Reshaping a nanobody's interface with a DUF1476 protein

The target is a DUF1476 domain-containing protein from Hyphomicrobiales, possibly just one domain of it. The binder is a nanobody of 126 residues.

Target sequence: MSALKKRARALEDEFAYQQEFMFKAQARRNALLGLWAANTMHRPDGDAYARELAMADVGAPDGAFNRVRADLRSAGVDCPDEELRDRMVVMLKDVARDMRGY

Starting nanobody: QVQLQESGGGLVQAGGSLRLSCAASERLLSLDTMGWFRQGPGKEREFAAAIYFLNSRTYYADSVKGRFTISRDNDKNTVYLQMNSLKPDDTAVYYCAASTEILPEDPDDPDAYDYWGQGTQVTVSS

All structures and outcomes here are in silico predictions, based on how a model rates the interface rather than on measurement. Numbering runs sequentially along each chain, not by an antibody scheme, and swaps are always in the binder.

The starting design rests all three CDR loops against the target's helices. In CDR1, Leu29 touches target Met99, Ser30 hydrogen-bonds to target Lys24, and Asp32 forms a salt bridge with target Arg28. In CDR2, Leu54 lies against target Arg28, Ala31 and Leu32, while Arg57 pairs with target Asp47. In CDR3, Ile102 covers target Ala27 and Arg28, Leu103 reaches target Leu35 and Arg51, and Glu105 also leans on that arginine.

Round 1. N55L replaces a CDR2 asparagine that only grazes target Leu35 and Asp47. The variant underperforms the starting design in silico and is dropped. The model cannot place it reliably, so there are no new contacts to explain why.

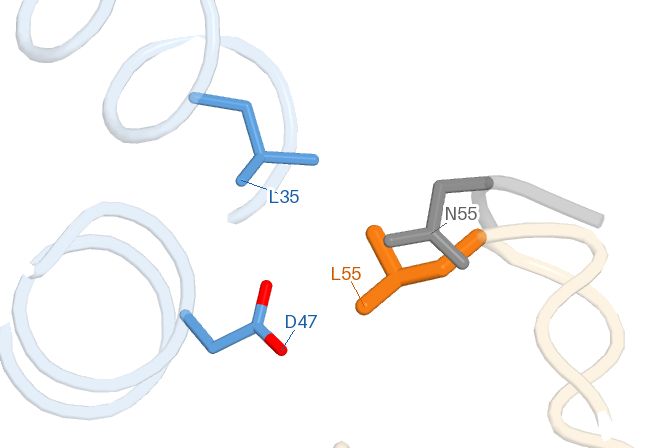
N55L beside target Leu35 and Asp47, with the old side chain gray, the new one orange and the target's residues blue. Dashes in these pictures mark polar contacts in a single prediction; the text follows the consensus of the predictions, so the two can differ.

Round 2. L29Y+L54Q changes the CDR1 leucine on target Met99 and the CDR2 leucine on target Arg28, Ala31 and Leu32. The pair is predicted to be very damaging, and the starting design stays. No trustworthy binding mode emerges. A bulkier ring at 29 or a polar amide on a largely nonpolar patch at 54 could be responsible, and this round cannot separate them.

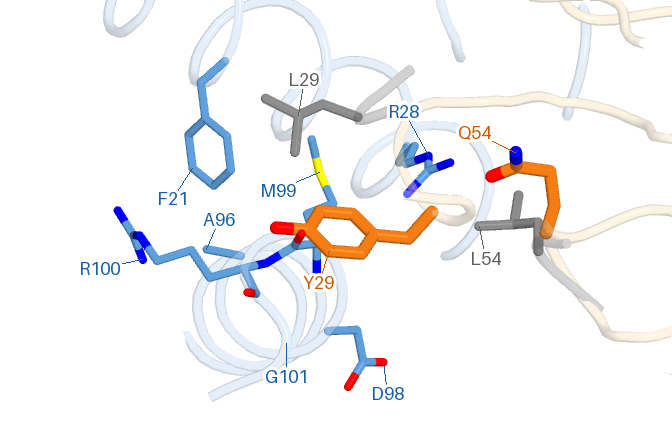
L29Y+L54Q laid onto the earlier design's pose, near target residues including Phe21, Arg28 and Met99.

Round 3. L28A shortens a CDR1 leucine that has no lasting contact with the target. It comes out ahead in the prediction and becomes the best design so far. The alanine makes no contact either, but binder Asp32 gains a salt bridge with target Lys24, and binder Thr100 a backbone hydrogen bond to it. Binder Leu29 leaves target Met99, and binder Leu103 leaves target Leu35. The smaller side chain may let the loop settle differently.

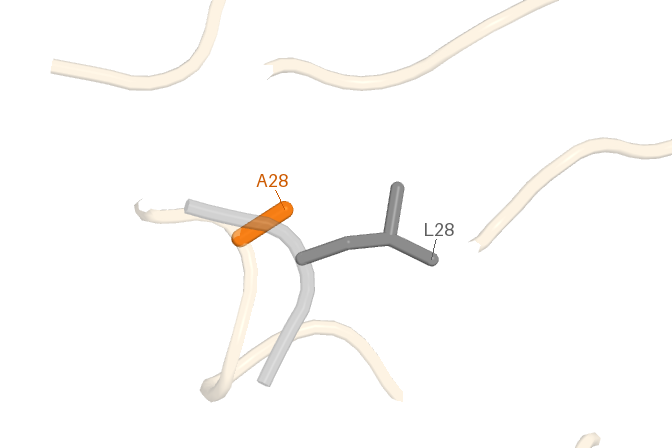
L28A, with no target residue close enough to be drawn.

Round 4. D32P replaces the aspartate that now bridges target Lys24 and Arg28. The modelled interface deteriorates, so the aspartate stays. Proline touches target Arg28 but offers no charge. Binder Leu29 and Leu31 also lose their backbone hydrogen bonds to that arginine, although binder Ser30 picks up bonds to it. Losing the salt bridges is the likely cost, perhaps compounded by proline's constraint on the backbone.

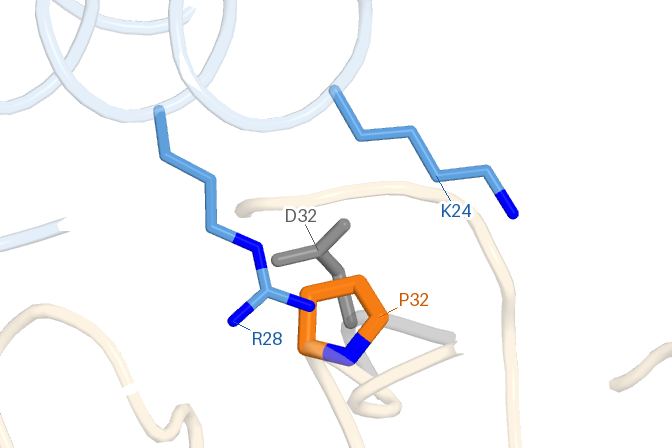
D32P with target Lys24 and Arg28.

Round 5. S30L+N55F alters the serine whose backbone bonds to target Lys24 and the asparagine at the edge of target Leu35 and Asp47. The pair is predicted to be tolerated, with no clear gain, and is not kept. Binder Leu30 retains the backbone bond and lies along target Glu20 and Lys24, while Phe55 covers target Ala31, Leu32 and Leu35. However, binder Leu29 comes off target Phe21, and binder Leu54 off target Ala31. The added bulk may trade one contact for another.

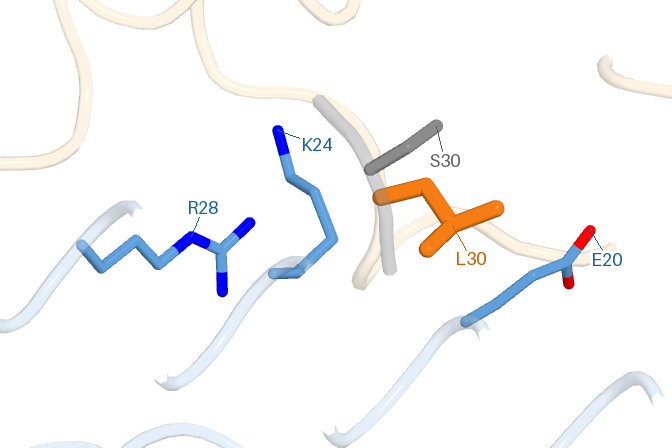
S30L with target Glu20, Lys24 and Arg28.

Round 6. L29Y is tried alone, at a leucine that now touches target Tyr17 and Phe21 and bonds through its backbone to target Arg28. It outperforms the best design so far in silico and is carried forward. The tyrosine keeps those contacts and extends to target Met99 and Tyr102, while binder Lys76 gains a salt bridge with target Asp98. A broad ring probably fills this aromatic and methionine surface better than leucine does. This casts suspicion on L54Q in round 2, although that variant also lacked L28A.

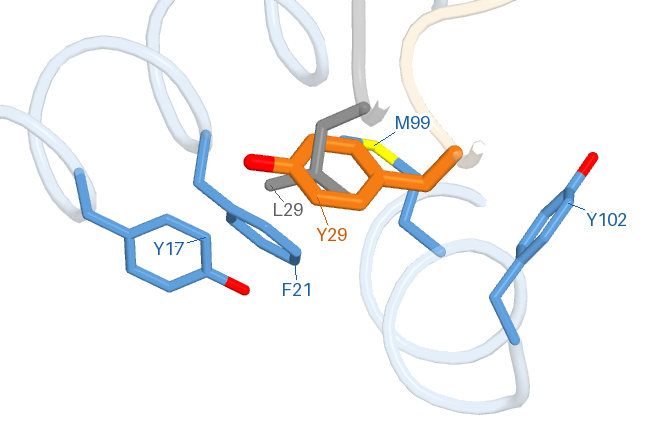
L29Y with target Tyr17, Phe21, Met99 and Tyr102.

Round 7. L31E+L103I changes two leucines that make backbone hydrogen bonds, to target Arg28 and Arg51 respectively. The variant falls far behind in the prediction and is discarded. Binder Glu31 hardly reaches target Arg28, despite the opposite charge. Binder Ile103 keeps its bond and touches target Leu35 and Asp47, but in CDR2, Leu54 loses target Ala31 and Leu35, and Asn55 loses a hydrogen bond to target Asp47. Either swap might have shifted the loops.

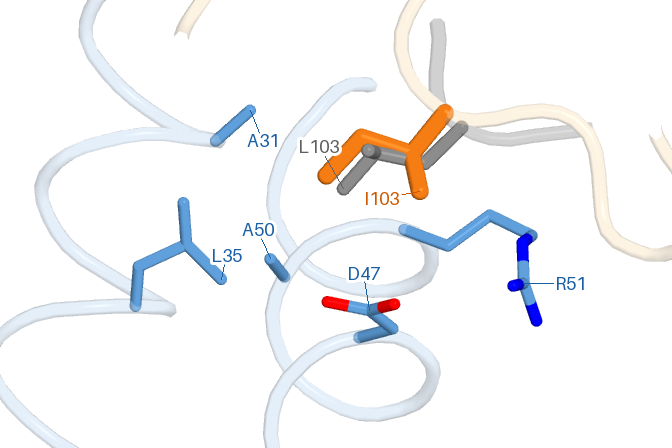
L103I with target Ala31, Leu35, Asp47, Ala50 and Arg51.

Round 8. S30D+T33A replaces the serine bonded to target Lys24 and a CDR1 threonine with no persistent target contact. The modelled interface improves, and both swaps join the best design so far. Binder Asp30 keeps the backbone bond and adds a salt bridge to the lysine, while Ala33 stays off the target. Binder Arg27, Ala28 and Ile102 also gain contacts, with target Glu20, Tyr102 and Ala54 respectively. An acid beside a basic patch is a plausible explanation, but neither swap is tested alone.

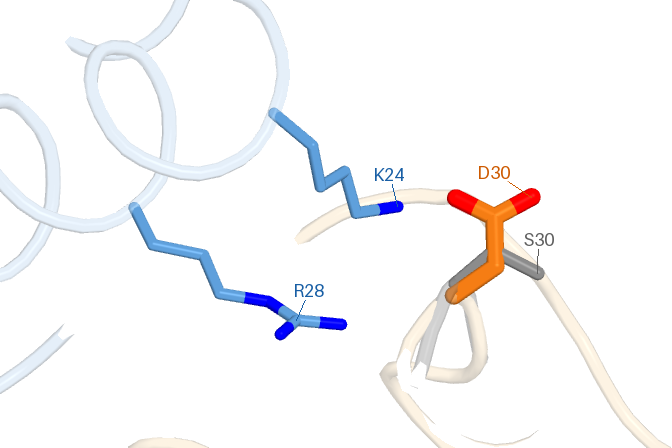
S30D with target Lys24 and Arg28.

Round 9. N55S+R57S shrinks two CDR2 residues that engage target Asp47, the asparagine by a hydrogen bond and the arginine by a salt bridge. The pair is predicted to be advantageous and is adopted. Both serines hydrogen-bond to target Asp47, as binder Tyr59 now does, and Ser55 touches target Leu35. Binder Leu103 settles against target Asp47 and Ala50, while CDR1 gives up its contacts with target Glu20 and Tyr102. Short hydroxyl side chains may allow a closer fit that outweighs the lost salt bridge, though the credit belongs to the pair.

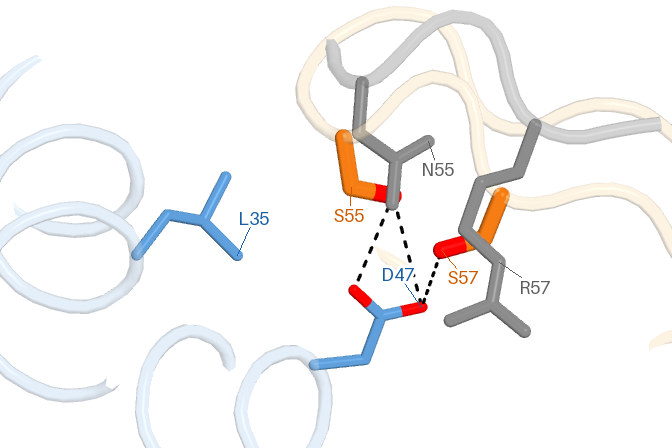
N55S+R57S with target Leu35 and Asp47.

Round 10. I102R replaces the CDR3 isoleucine nestled among target Lys24, Ala27, Arg28 and Ala54. This swap is expected to hurt badly and is rejected. The model finds no dependable pose. Arginine would put a long, positively charged side chain beside two others, where a compact nonpolar one probably fits the alanines and the aliphatic stems of the basic residues.

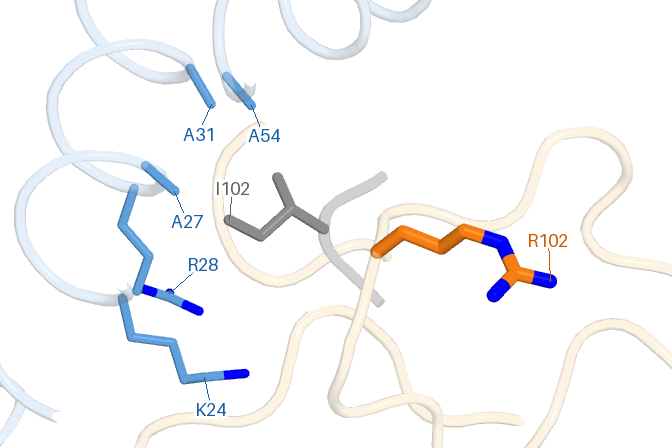
I102R with target Lys24, Ala27, Arg28, Ala31 and Ala54.

Round 11. L31I+A112V changes the leucine whose backbone bonds to target Arg28 and a CDR3 alanine outside the interface. The prediction is about level, so neither is kept. Binder Ile31 preserves the bond, and Val112 makes no lasting contact. A main-chain interaction can plausibly survive such a conservative change.

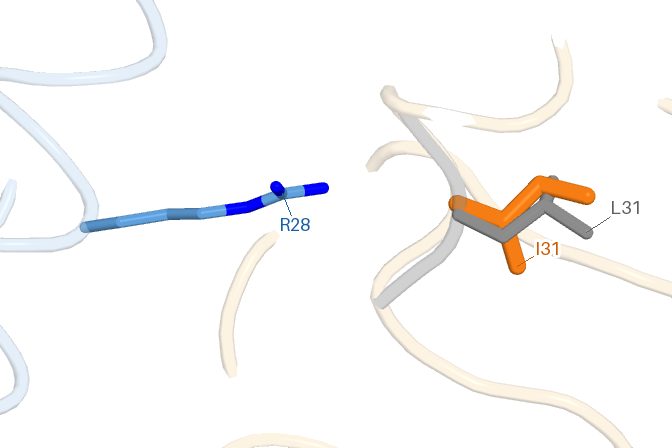
L31I with target Arg28.

Round 12. S56N+A112V pairs the same CDR3 swap with one at a CDR2 serine that has no stable target contact. The variant performs much like the best design so far in silico, and is set aside. Neither new side chain engages the target, which probably explains the indifference.

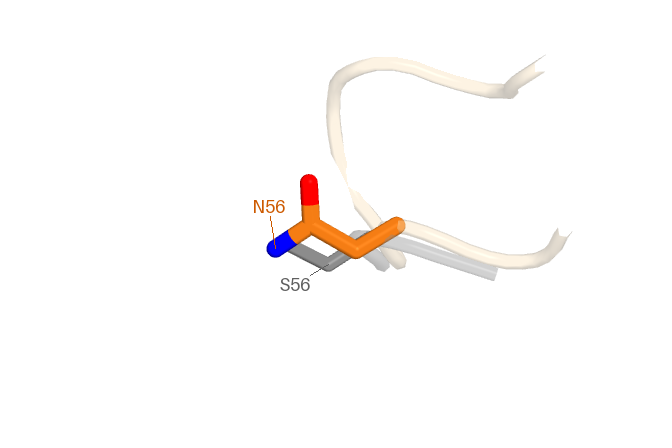
S56N, with no target residue near enough to be drawn.

Round 13. L31I+D106N revisits the leucine bonded to target Arg28 and neutralizes a CDR3 aspartate outside the interface. The modelled interface neither improves nor deteriorates appreciably, and the pair is not retained. Binder Ile31 again holds the backbone bond, and Asn106 finds no partner on the target.

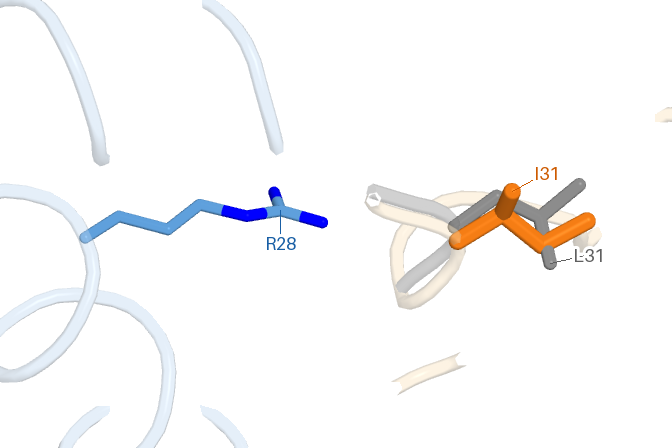
L31I shown beside target Arg28.

Round 14. D106N alone removes the charge from that noncontacting aspartate. It is predicted to be tolerated without benefit, so Asp106 stays. The asparagine remains off the target, suggesting that this charge matters little to the interface.

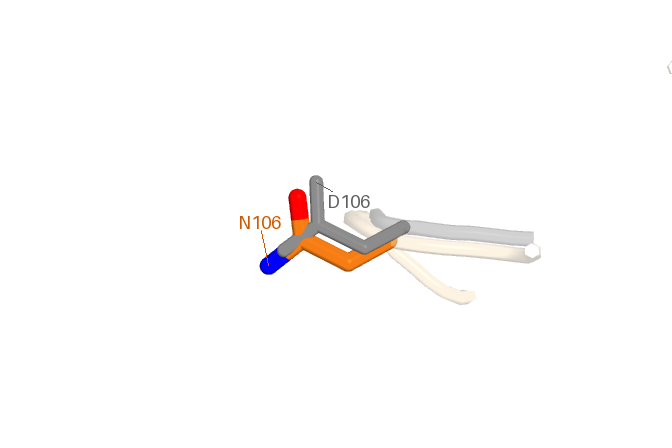
D106N, with no target residue within drawing range.

Round 15. A112V alone enlarges the CDR3 alanine that makes no regular target contact. It comes out about even in the prediction and is left out. Valine adds no contact, so its extra nonpolar surface apparently goes unused.

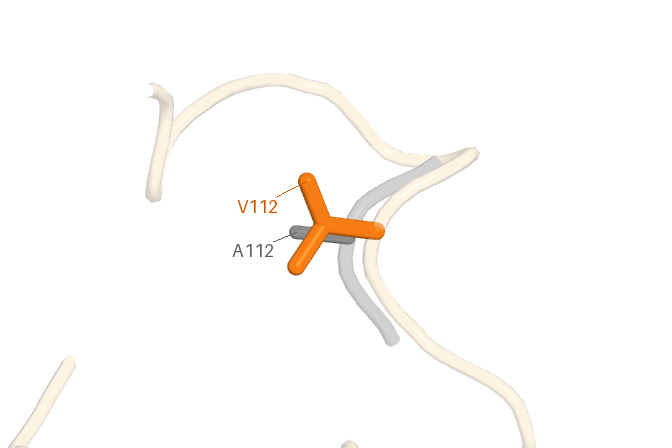
A112V, with no target residue close enough to show.

Round 16. L31N+S55T alters the leucine bonded to target Arg28 and the serine that touches target Leu35 and bonds to target Asp47. The variant underperforms severely in silico and is dropped. Binder Thr55 keeps the leucine contact but loses the hydrogen bond. Binder Asn31 disengages, and binder Asp30, Asp32 and Thr100 lose bonds to target Lys24. A nonpolar residue at 31 may be needed to hold CDR1 in shape, but threonine's extra methyl group could also contribute.

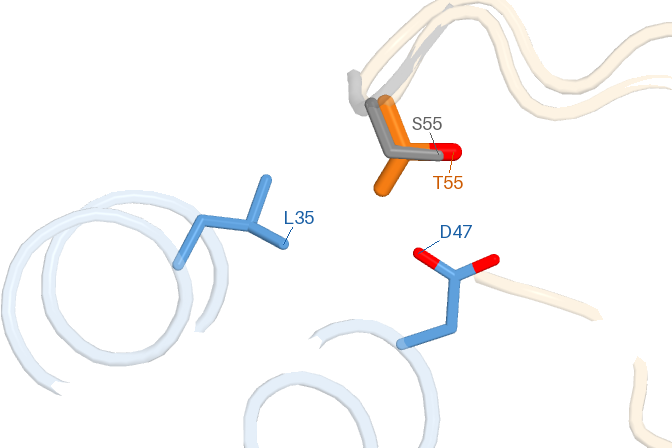
S55T with target Leu35 and Asp47.

Round 17. S56N is tried alone, at the CDR2 serine that sits out of steady contact. It is expected neither to help nor to hurt, and the serine stays. The asparagine makes no consistent contact either, although its neighbours on both sides bond to target Asp47.

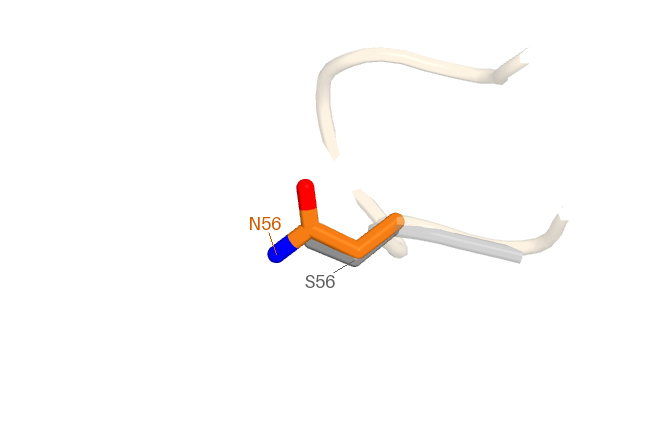
S56N, with no target residue close enough to appear.

Round 18. L54F+S57I replaces the leucine against target Arg28 and Leu32 and the serine bonded to target Asp47. The prediction puts the pair far behind, and it is discarded. No reliable pose is available to inspect. Phenylalanine may be too large for the site, and isoleucine cannot supply a side-chain hydrogen bond, but their effects cannot be told apart.

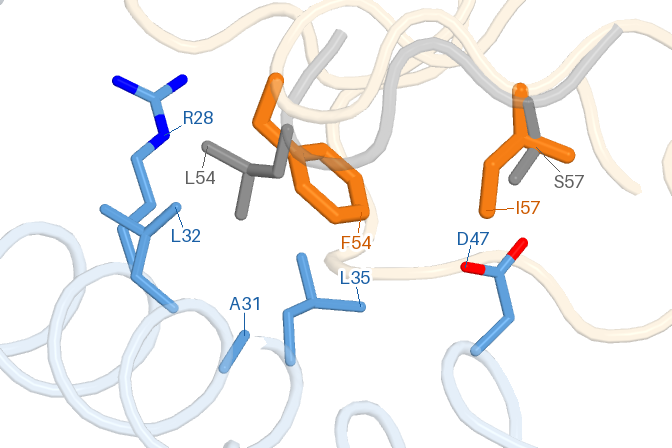
L54F+S57I laid onto the earlier design's pose, with target Arg28, Ala31, Leu32, Leu35 and Asp47.

Round 19. L103G+P104E changes the leucine lying against target Asp47, Ala50 and Arg51 and the proline next to it, both of which make backbone bonds to that arginine. These swaps are predicted to be highly damaging and are not kept. The model cannot settle on a binding mode. Removing the leucine side chain and the proline ring together probably costs both packing and loop rigidity.

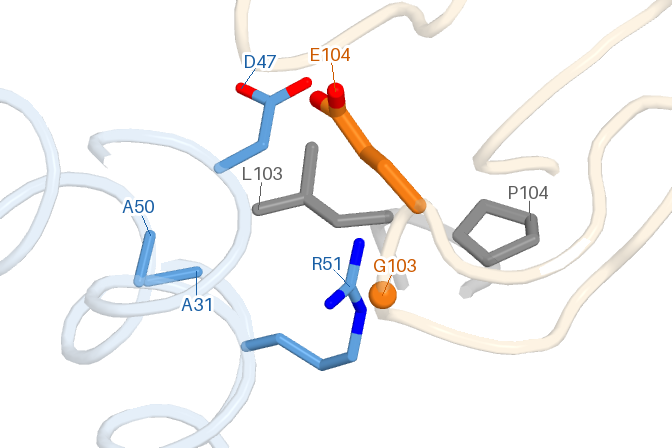
L103G+P104E laid onto the earlier design's pose, with target Ala31, Asp47, Ala50 and Arg51.

The best design overall is the one from round 9, carrying L28A+L29Y+S30D+T33A+N55S+R57S. It far outperforms the starting nanobody in silico, and the model is confident about its interface.

Final nanobody: QVQLQESGGGLVQAGGSLRLSCAASERAYDLDAMGWFRQGPGKEREFAAAIYFLSSSTYYADSVKGRFTISRDNDKNTVYLQMNSLKPDDTAVYYCAASTEILPEDPDDPDAYDYWGQGTQVTVSS

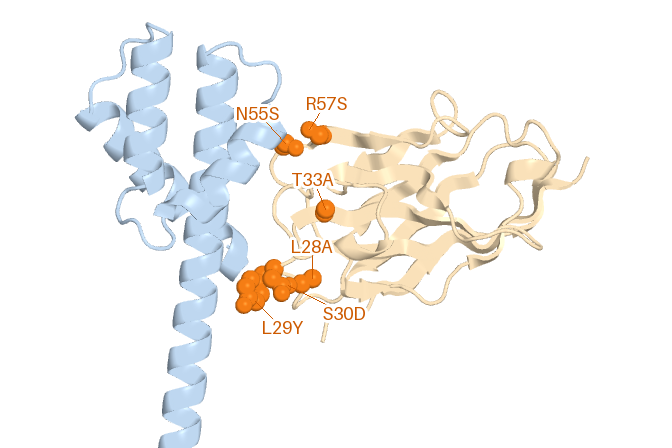
The whole final complex, with the target pale blue, the binder pale orange and the side chains that differ from the start as orange spheres.

In CDR1, the predictions favor a small residue at binder position 28, an aromatic ring at 29 against target Tyr17, Phe21 and Met99, and an aspartate at 32 bridging target Lys24 and Arg28. Binder Asp30 and Ala33 are favored as a pair, though in the final model Asp30 holds target Lys24 only through its backbone. Position 31 accepts leucine or isoleucine.

In CDR2, they favor leucine at 54 against target Arg28 and Leu32, and serines at 55 and 57 that join binder Tyr59 around target Asp47. In CDR3, they favor keeping the compact, nonpolar Ile102 beside target Ala27 and Ala54, and Leu103 and Pro104 with their backbone bonds to target Arg51. Binder positions 56, 106 and 112 offer little with the swaps tried.

The predictions argue directly against proline at binder position 32, leucine at 55 and arginine at 102. They also caution against a polar residue at 31 or replacing Leu54, Leu103 or Pro104, although that evidence comes only from paired swaps.